# An antibody Fv against a lipoyl-binding domain

The surface this antibody covers is a patch of strands and adjoining loops on a lipoyl-binding domain-containing protein from Burkholderiales. It mixes charged side chains, mostly acidic, with nonpolar ones.

Target sequence: MPSIPFTVTGRVIEVLVKPGDAVAAGDAVMTIESMKMEIPLEAEVAGTVAEVLVAAGQDIVEGQNAVVLE

Starting Fv: VH: EVQLVESGPALVKPTQTLTLTCSFSGFSFSKGVVRISWIRQPPGKALEWLALIRHGFDGDYITYSSSLKTRLTISKDTSKSQVVLTMTNMDPVDTATYYCARAQYLRPPRSLVADLWGRGTLVTVSS VL: QPVLTQPPSASGTPGQRVTISCSGSSSIDGGRSVSWYQQVPGTAPKLLIYGNSNRPSGVPDRFSGSKSATSASLAISGLQSEDEADYYCAAFDFSGGAQLVFGGGTKLTVL

Predicted complex (target, then binder):
């Protein structure tokens, strides 16, 4: 099952998807605050969201999985 | 009804500080992430982005136009659903209609856009 | 700072199809989504297209958008007299924080 990992270390600002949502390549699935910058986390491939592994306000690290696709 | 309304002086003298208020309704800082942006448009000219503020978990996230950064300050009053823009050292070239707009991620696909705009307020800087 | 370039004007006759281009140096190459705003003279801009090709609720399906690696395009089919307006492409740039970049605008005349 493919997953979307965080590309930076920071804190989740906003989760933009829920299980069952379709995503396209380039779609923002959530936004992260890292070093006082807002950074969108984008899907690299199209898919359907199976699971969201994090919540808004959560501290996260680069390489940690954010979203699982079906 | 969701709306934004700009308020402030219609006329400003050169070197004075402009203060503009964006009052919004139909959405609030208490119900989620809110981003408010200021954009201006000199008469007959293109839109020019000025600033953005987002309500954050550990403070405000703020960005400014790089060319105007030293003259701009943006702040918010969460209890009043207001965002304030201050611009120092006004000059006749700053004559423009000033807009506030909501920025948010729309579905689908999820990209950040200015999805709702106020009607704008004309600010004239006397020559 | 990214630059979005639009033709300064475009024209068409009622019922025809017109396209407006938007090209950028590095911002479109970086995979940024493009949005389009319509501004009828004397009014505030309104969102017309987001995410390169999507219409918000209430925008007629005769408005469409597309994007390639280096350019974006707005198409208006079945042109109507009320489509006479200024059209702006825009994109958020995140490289130095969230900043909204506008093109120079295109004045559309309906002949």

All structures and binding effects here are computational predictions, with no experimental measurement behind them. Binder residues are marked VH or VL and numbered sequentially along each chain. Each step makes one replacement in the working design, the best so far.

## 1. VH V33R

Q: What happens when arginine replaces this CDR-H1 valine?

A: VH V33R is predicted to improve binding and is carried forward. Valine rests against target I13 and E14. Arginine leaves I13, adds a salt bridge to E14 and hydrogen-bonds to the target V15 backbone. Other contacts shift too, with VH R54 also pairing with E14, so the source of the gain is uncertain.

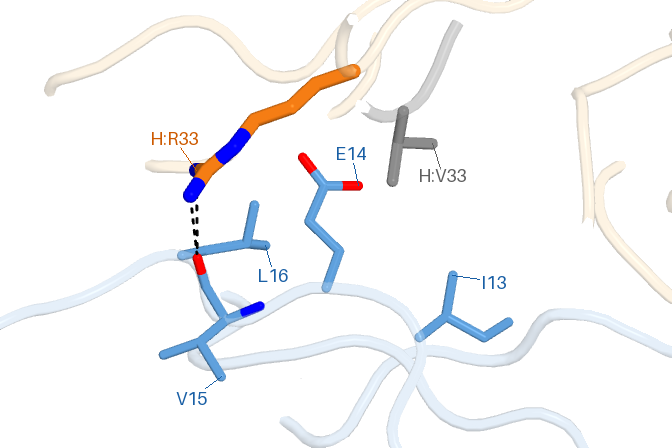
VH V33R, with the old side chain gray, the new one orange, and target I13, E14, V15 and L16 blue. In every panel, a dashed line is a polar contact in that particular model; some don't hold up in repeat predictions, and the text doesn't count them.

## 2. VH Y105T

Q: How does threonine compare with tyrosine in CDR-H3?

A: VH Y105T is strongly disfavored by the calculation and is dropped. Tyrosine lies across target L16, A28 and T31, whereas the variant cannot be placed reliably. Threonine retains a hydroxyl but is probably too short to cover this largely nonpolar patch.

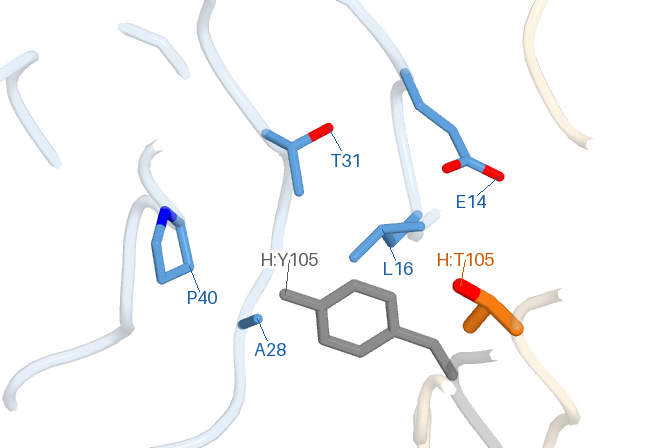
VH Y105T beside target E14, L16, A28, T31 and P40.

## 3. VH R54Y

Q: What follows from putting tyrosine at this CDR-H2 position?

A: VH R54Y is predicted to destabilize the complex greatly, so arginine stays. Arginine forms salt bridges with target E14 and E38, while tyrosine only leans on target I13. These strand glutamates appear to need a positive partner more than a neutral ring.

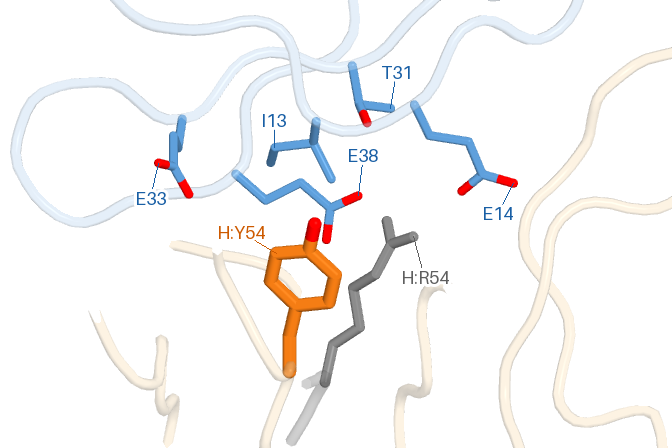
VH R54Y with target I13, E14, T31, E33 and E38.

## 4. VL F94L

Q: How does leucine fare in place of this CDR-L3 phenylalanine?

A: VL F94L underperforms badly in silico and is set aside. Both side chains contact target P40. Aromatic faces often stack well on proline rings, an interaction that leucine probably cannot reproduce.

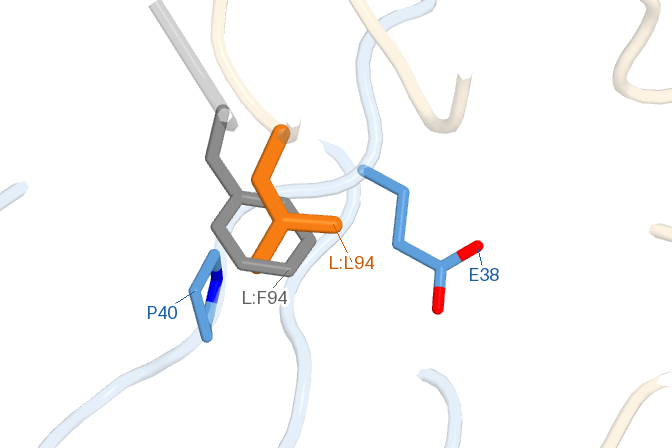
VL F94L near target E38 and P40.

## 5. VH R33N

Q: What if the new CDR-H1 arginine becomes asparagine?

A: VH R33N leaves predicted binding about the same, and the working design keeps arginine. Asparagine still sits against target E14, without the salt bridge or the hydrogen bond to target V15. Those bonds may add little, although a restored hydrogen bond from VH R107 to the target L16 backbone could compensate.

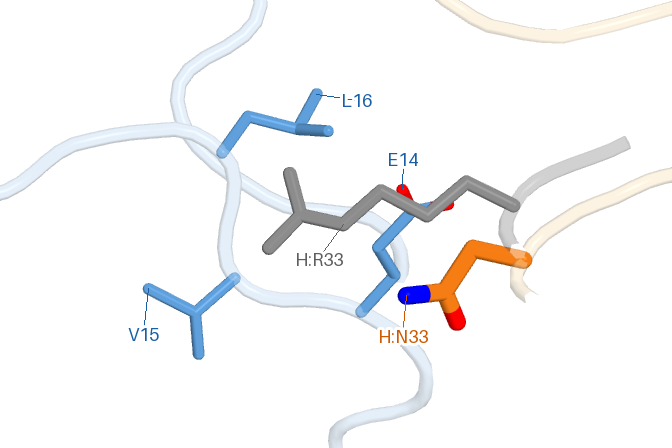
VH R33N with target E14, V15 and L16.

## 6. VH Y105D

Q: What does aspartate do at this CDR-H3 site?

A: VH Y105D is predicted to impair binding severely and is discarded. No dependable bound arrangement emerges. Aspartate removes the ring that covers target L16, A28 and T31, and its negative charge may also be unwelcome on an acidic surface.

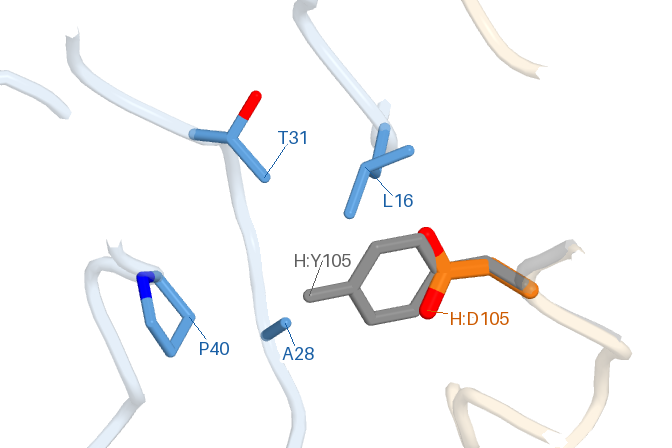
VH Y105D laid onto the earlier design's pose, with target L16, A28, T31 and P40.

## 7. VH Y105H

Q: How does histidine behave at the same position?

A: The calculation strongly disfavors VH Y105H, so tyrosine remains. Histidine keeps contact with target L16 and hydrogen-bonds to target E14, but misses A28 and T31. Salt bridges from VH R54 to target E14 and VH D58 to target R11 also disappear. The smaller, more polar ring seems to cover too little of the patch.

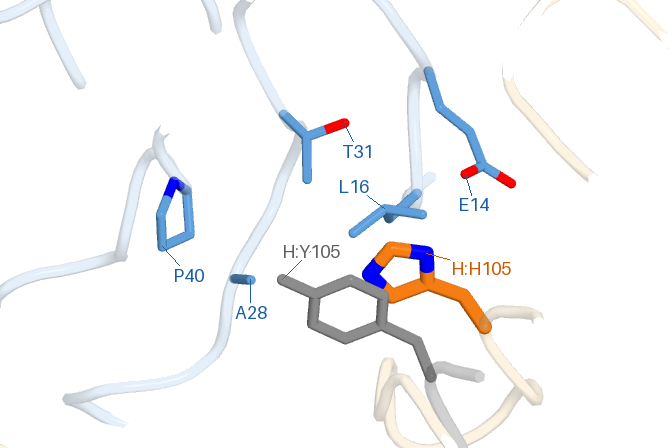
VH Y105H among target E14, L16, A28, T31 and P40.

## 8. VL F94N

Q: What is the effect of a polar amide here in CDR-L3?

A: VL F94N underperforms in silico and is not kept. Asparagine still meets target P40, and new backbone hydrogen bonds link VH D58 and VH I62 with target K36. These may partly offset the missing aromatic ring, which would explain a milder loss than with leucine.

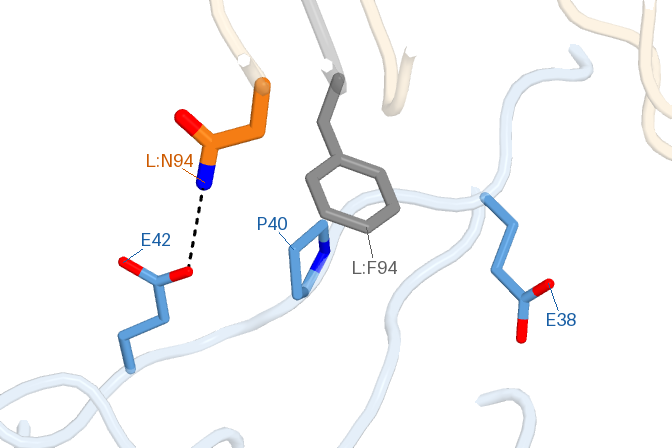
VL F94N beside target E38, P40 and E42.

## 9. VL G97S

Q: What happens when this CDR-L3 glycine becomes serine?

A: VL G97S is predicted to destabilize the complex, and glycine is retained. Glycine grazes target M37 and E38, while serine makes no lasting contact. VH R54 loses its salt bridge to target E14, as does VH D58 to target R11, suggesting that the added side chain shifts how the antibody sits.

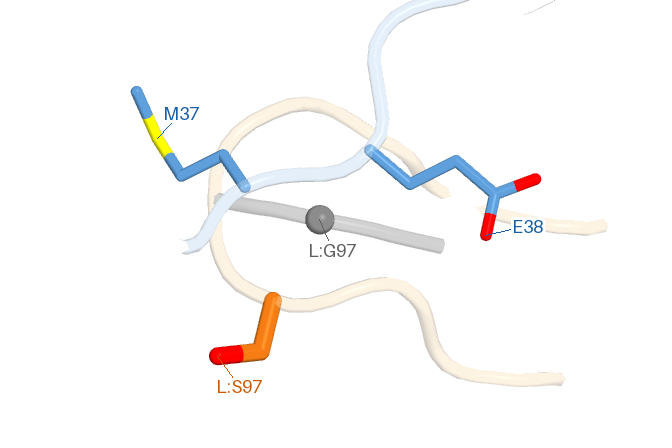
VL G97S near target M37 and E38.

## 10. VH R33P

Q: How does proline compare with arginine in CDR-H1?

A: VH R33P is disfavored by the calculation and is dropped. Proline touches target E14 but lacks arginine's polar bonds. VH R54 also loses its salt bridge to E14, and VH Y105 slips off target A28. Proline's constrained backbone may disturb the neighboring loops.

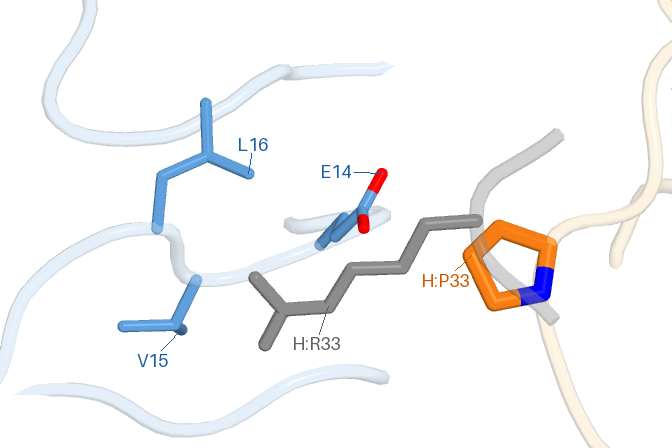
VH R33P with target E14, V15 and L16.

## 11. VH Y105V

Q: What comes of exchanging this CDR-H3 tyrosine for valine?

A: VH Y105V underperforms by a wide margin in silico, leaving the working design unchanged. The variant's placement on the target is uncertain. Valine is nonpolar, but presumably lacks the reach to span target L16, A28 and T31 as tyrosine does.

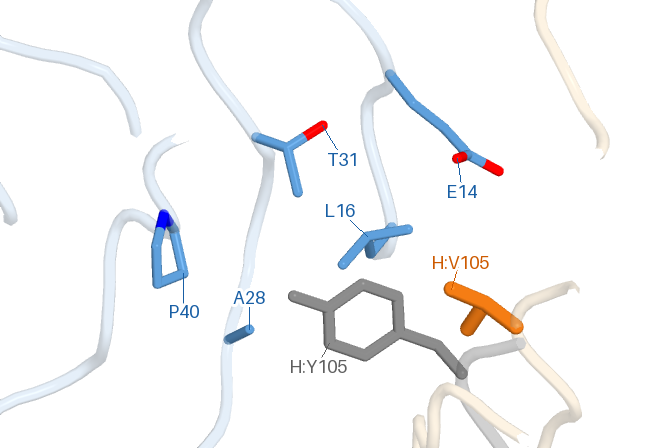
VH Y105V beside target E14, L16, A28, T31 and P40.

## 12. VL F94I

Q: How does isoleucine fare at this CDR-L3 position?

A: VL F94I is predicted to impair binding sharply, so phenylalanine stays. The contact with target P40 vanishes, and nothing steady replaces it. As with leucine, hydrophobicity seems insufficient without the flat ring.

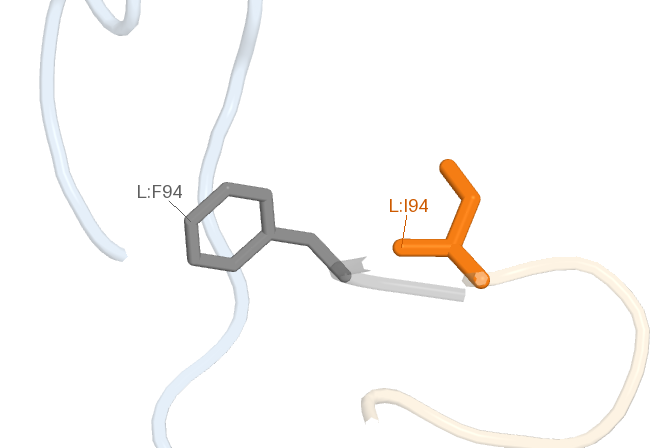
VL F94I with the old binder laid onto the new pose and no target residue close enough to draw.

## 13. VH S111R

Q: What if this CDR-H3 serine becomes arginine?

A: VH S111R outperforms the working design in silico and is adopted. Serine has no persistent partner on the target. Arginine reaches a target loop, lying against G26, hydrogen-bonding to the A25 and G26 backbone and forming a salt bridge with D27. Its length and positive tip plausibly suit the loop's carbonyls and carboxylate.

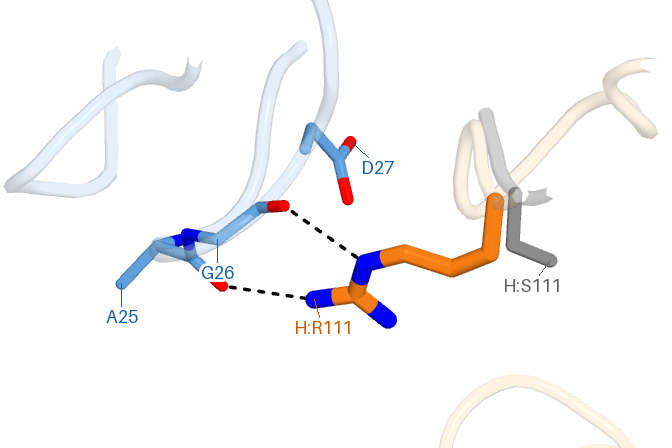
VH S111R with target A25, G26 and D27.

## 14. VH R33G

Q: What follows from removing this CDR-H1 side chain altogether?

A: VH R33G is roughly neutral in the calculation, and arginine is retained. Arginine engages target E14, V15 and L16, whereas glycine only brushes E14. VH R110 also loses its salt bridge to target D27. The gain in step 1 may therefore owe more to removing valine than to adding arginine.

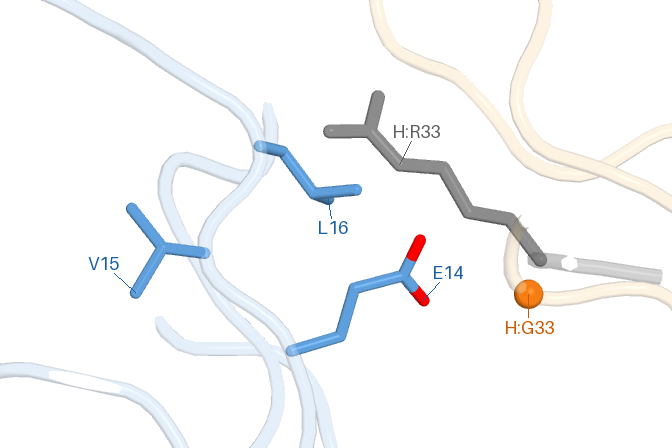
VH R33G near target E14, V15 and L16.

## 15. VH R33N

Q: How does asparagine compare now that VH R111 is present?

A: VH R33N again performs about equally in silico and is not adopted. It contacts target E14, including through a backbone hydrogen bond, but arginine's salt bridge is gone, as is that between VH R110 and target D27. Positive charge appears dispensable at VH position 33.

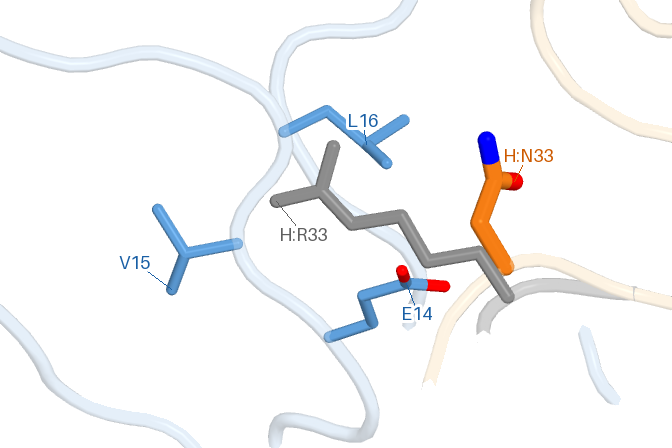
VH R33N beside target E14, V15 and L16.

## 16. VH R107Y

Q: What does tyrosine do in place of this CDR-H3 arginine?

A: VH R107Y is predicted to stabilize the complex and joins the working design. Arginine has no steady hold on the target at this stage, and tyrosine merely skims target A22. The contacts do not explain the gain.

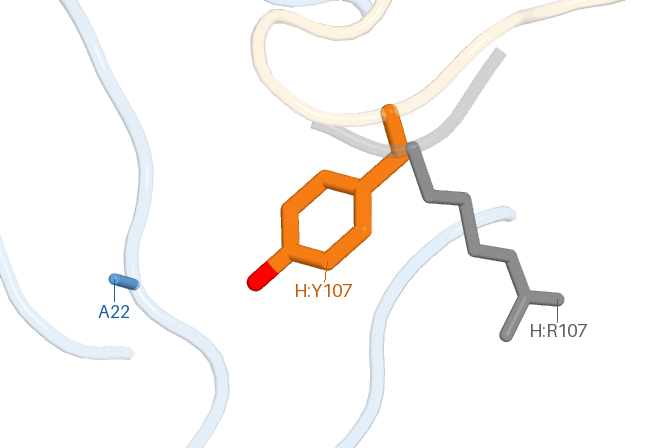
VH R107Y near target A22.

## 17. VL G96A

Q: What is the effect of adding a methyl group here in CDR-L3?

A: VL G96A makes little difference to predicted binding, so glycine stays. Either residue only lightly touches target M37, suggesting that there is room for a methyl group but little for it to do.

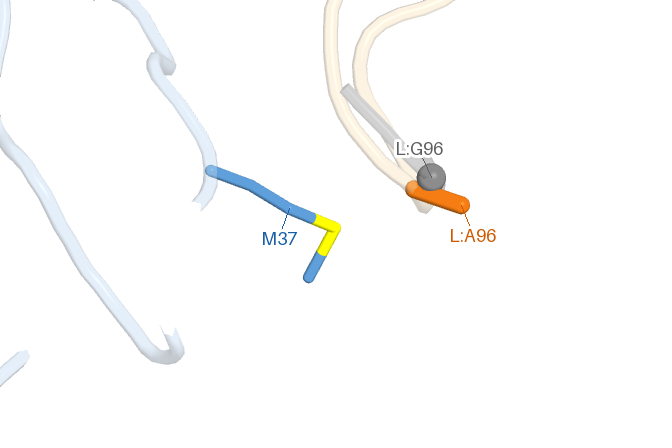
VL G96A beside target M37.

## 18. VH Y105L

Q: How does leucine compare with tyrosine at this CDR-H3 site?

A: VH Y105L is heavily disfavored by the calculation and is discarded. Tyrosine's fit over target L16, A28 and T31 gives way to a complex that cannot be modelled with confidence. Even a sizable aliphatic side chain seems a poor substitute for the broad ring.

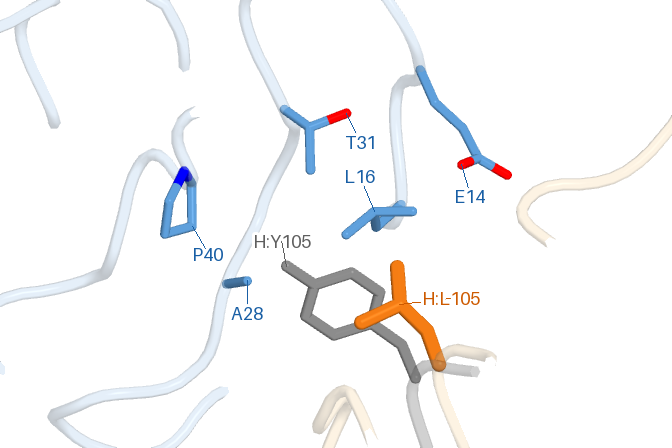
VH Y105L with target E14, L16, A28, T31 and P40.

## The resulting design

The best design overall carries VH V33R, VH S111R and VH R107Y. It far outperforms the start in silico, and its interface is predicted with confidence.

Its sequence: VH: EVQLVESGPALVKPTQTLTLTCSFSGFSFSKGRVRISWIRQPPGKALEWLALIRHGFDGDYITYSSSLKTRLTISKDTSKSQVVLTMTNMDPVDTATYYCARAQYLYPPRRLVADLWGRGTLVTVSS VL: QPVLTQPPSASGTPGQRVTISCSGSSSIDGGRSVSWYQQVPGTAPKLLIYGNSNRPSGVPDRFSGSKSATSASLAISGLQSEDEADYYCAAFDFSGGAQLVFGGGTKLTVL

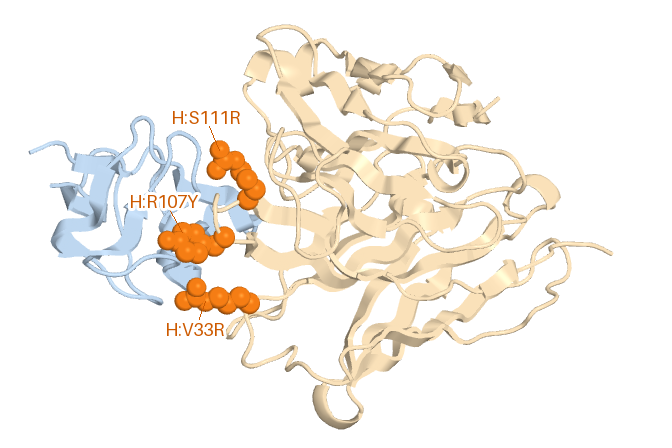
The whole final complex, with the target pale blue, the binder pale orange and side chains that differ from the start as orange spheres.

## What this target wants from a binder

The predictions favor arginines facing the target's acidic groups. VH R35 and VH R54 pair with target E14 and E38, VH R110 with target D21 and D27, and VH R111 with D27 and the neighboring backbone. Replacements directly support VH R54 and VH R111. The others rest on modelled contacts alone, as do VH D58, paired with target R11, and VH Y61, lying against target I13, E33, K36 and E38.

The calculation also favors aromatic rings on the nonpolar spots: tyrosine at VH 105 over target L16, A28 and T31, and phenylalanine at VL 94 on target P40. It prefers tyrosine to arginine at VH 107 for unclear reasons. VH 33 accepts arginine, asparagine or glycine, and VL 96 accepts glycine or alanine.

The predictions argue against smaller or aliphatic substitutes for VH Y105 and VL F94, tyrosine at VH 54, valine or proline at VH 33, and serine at VL 97.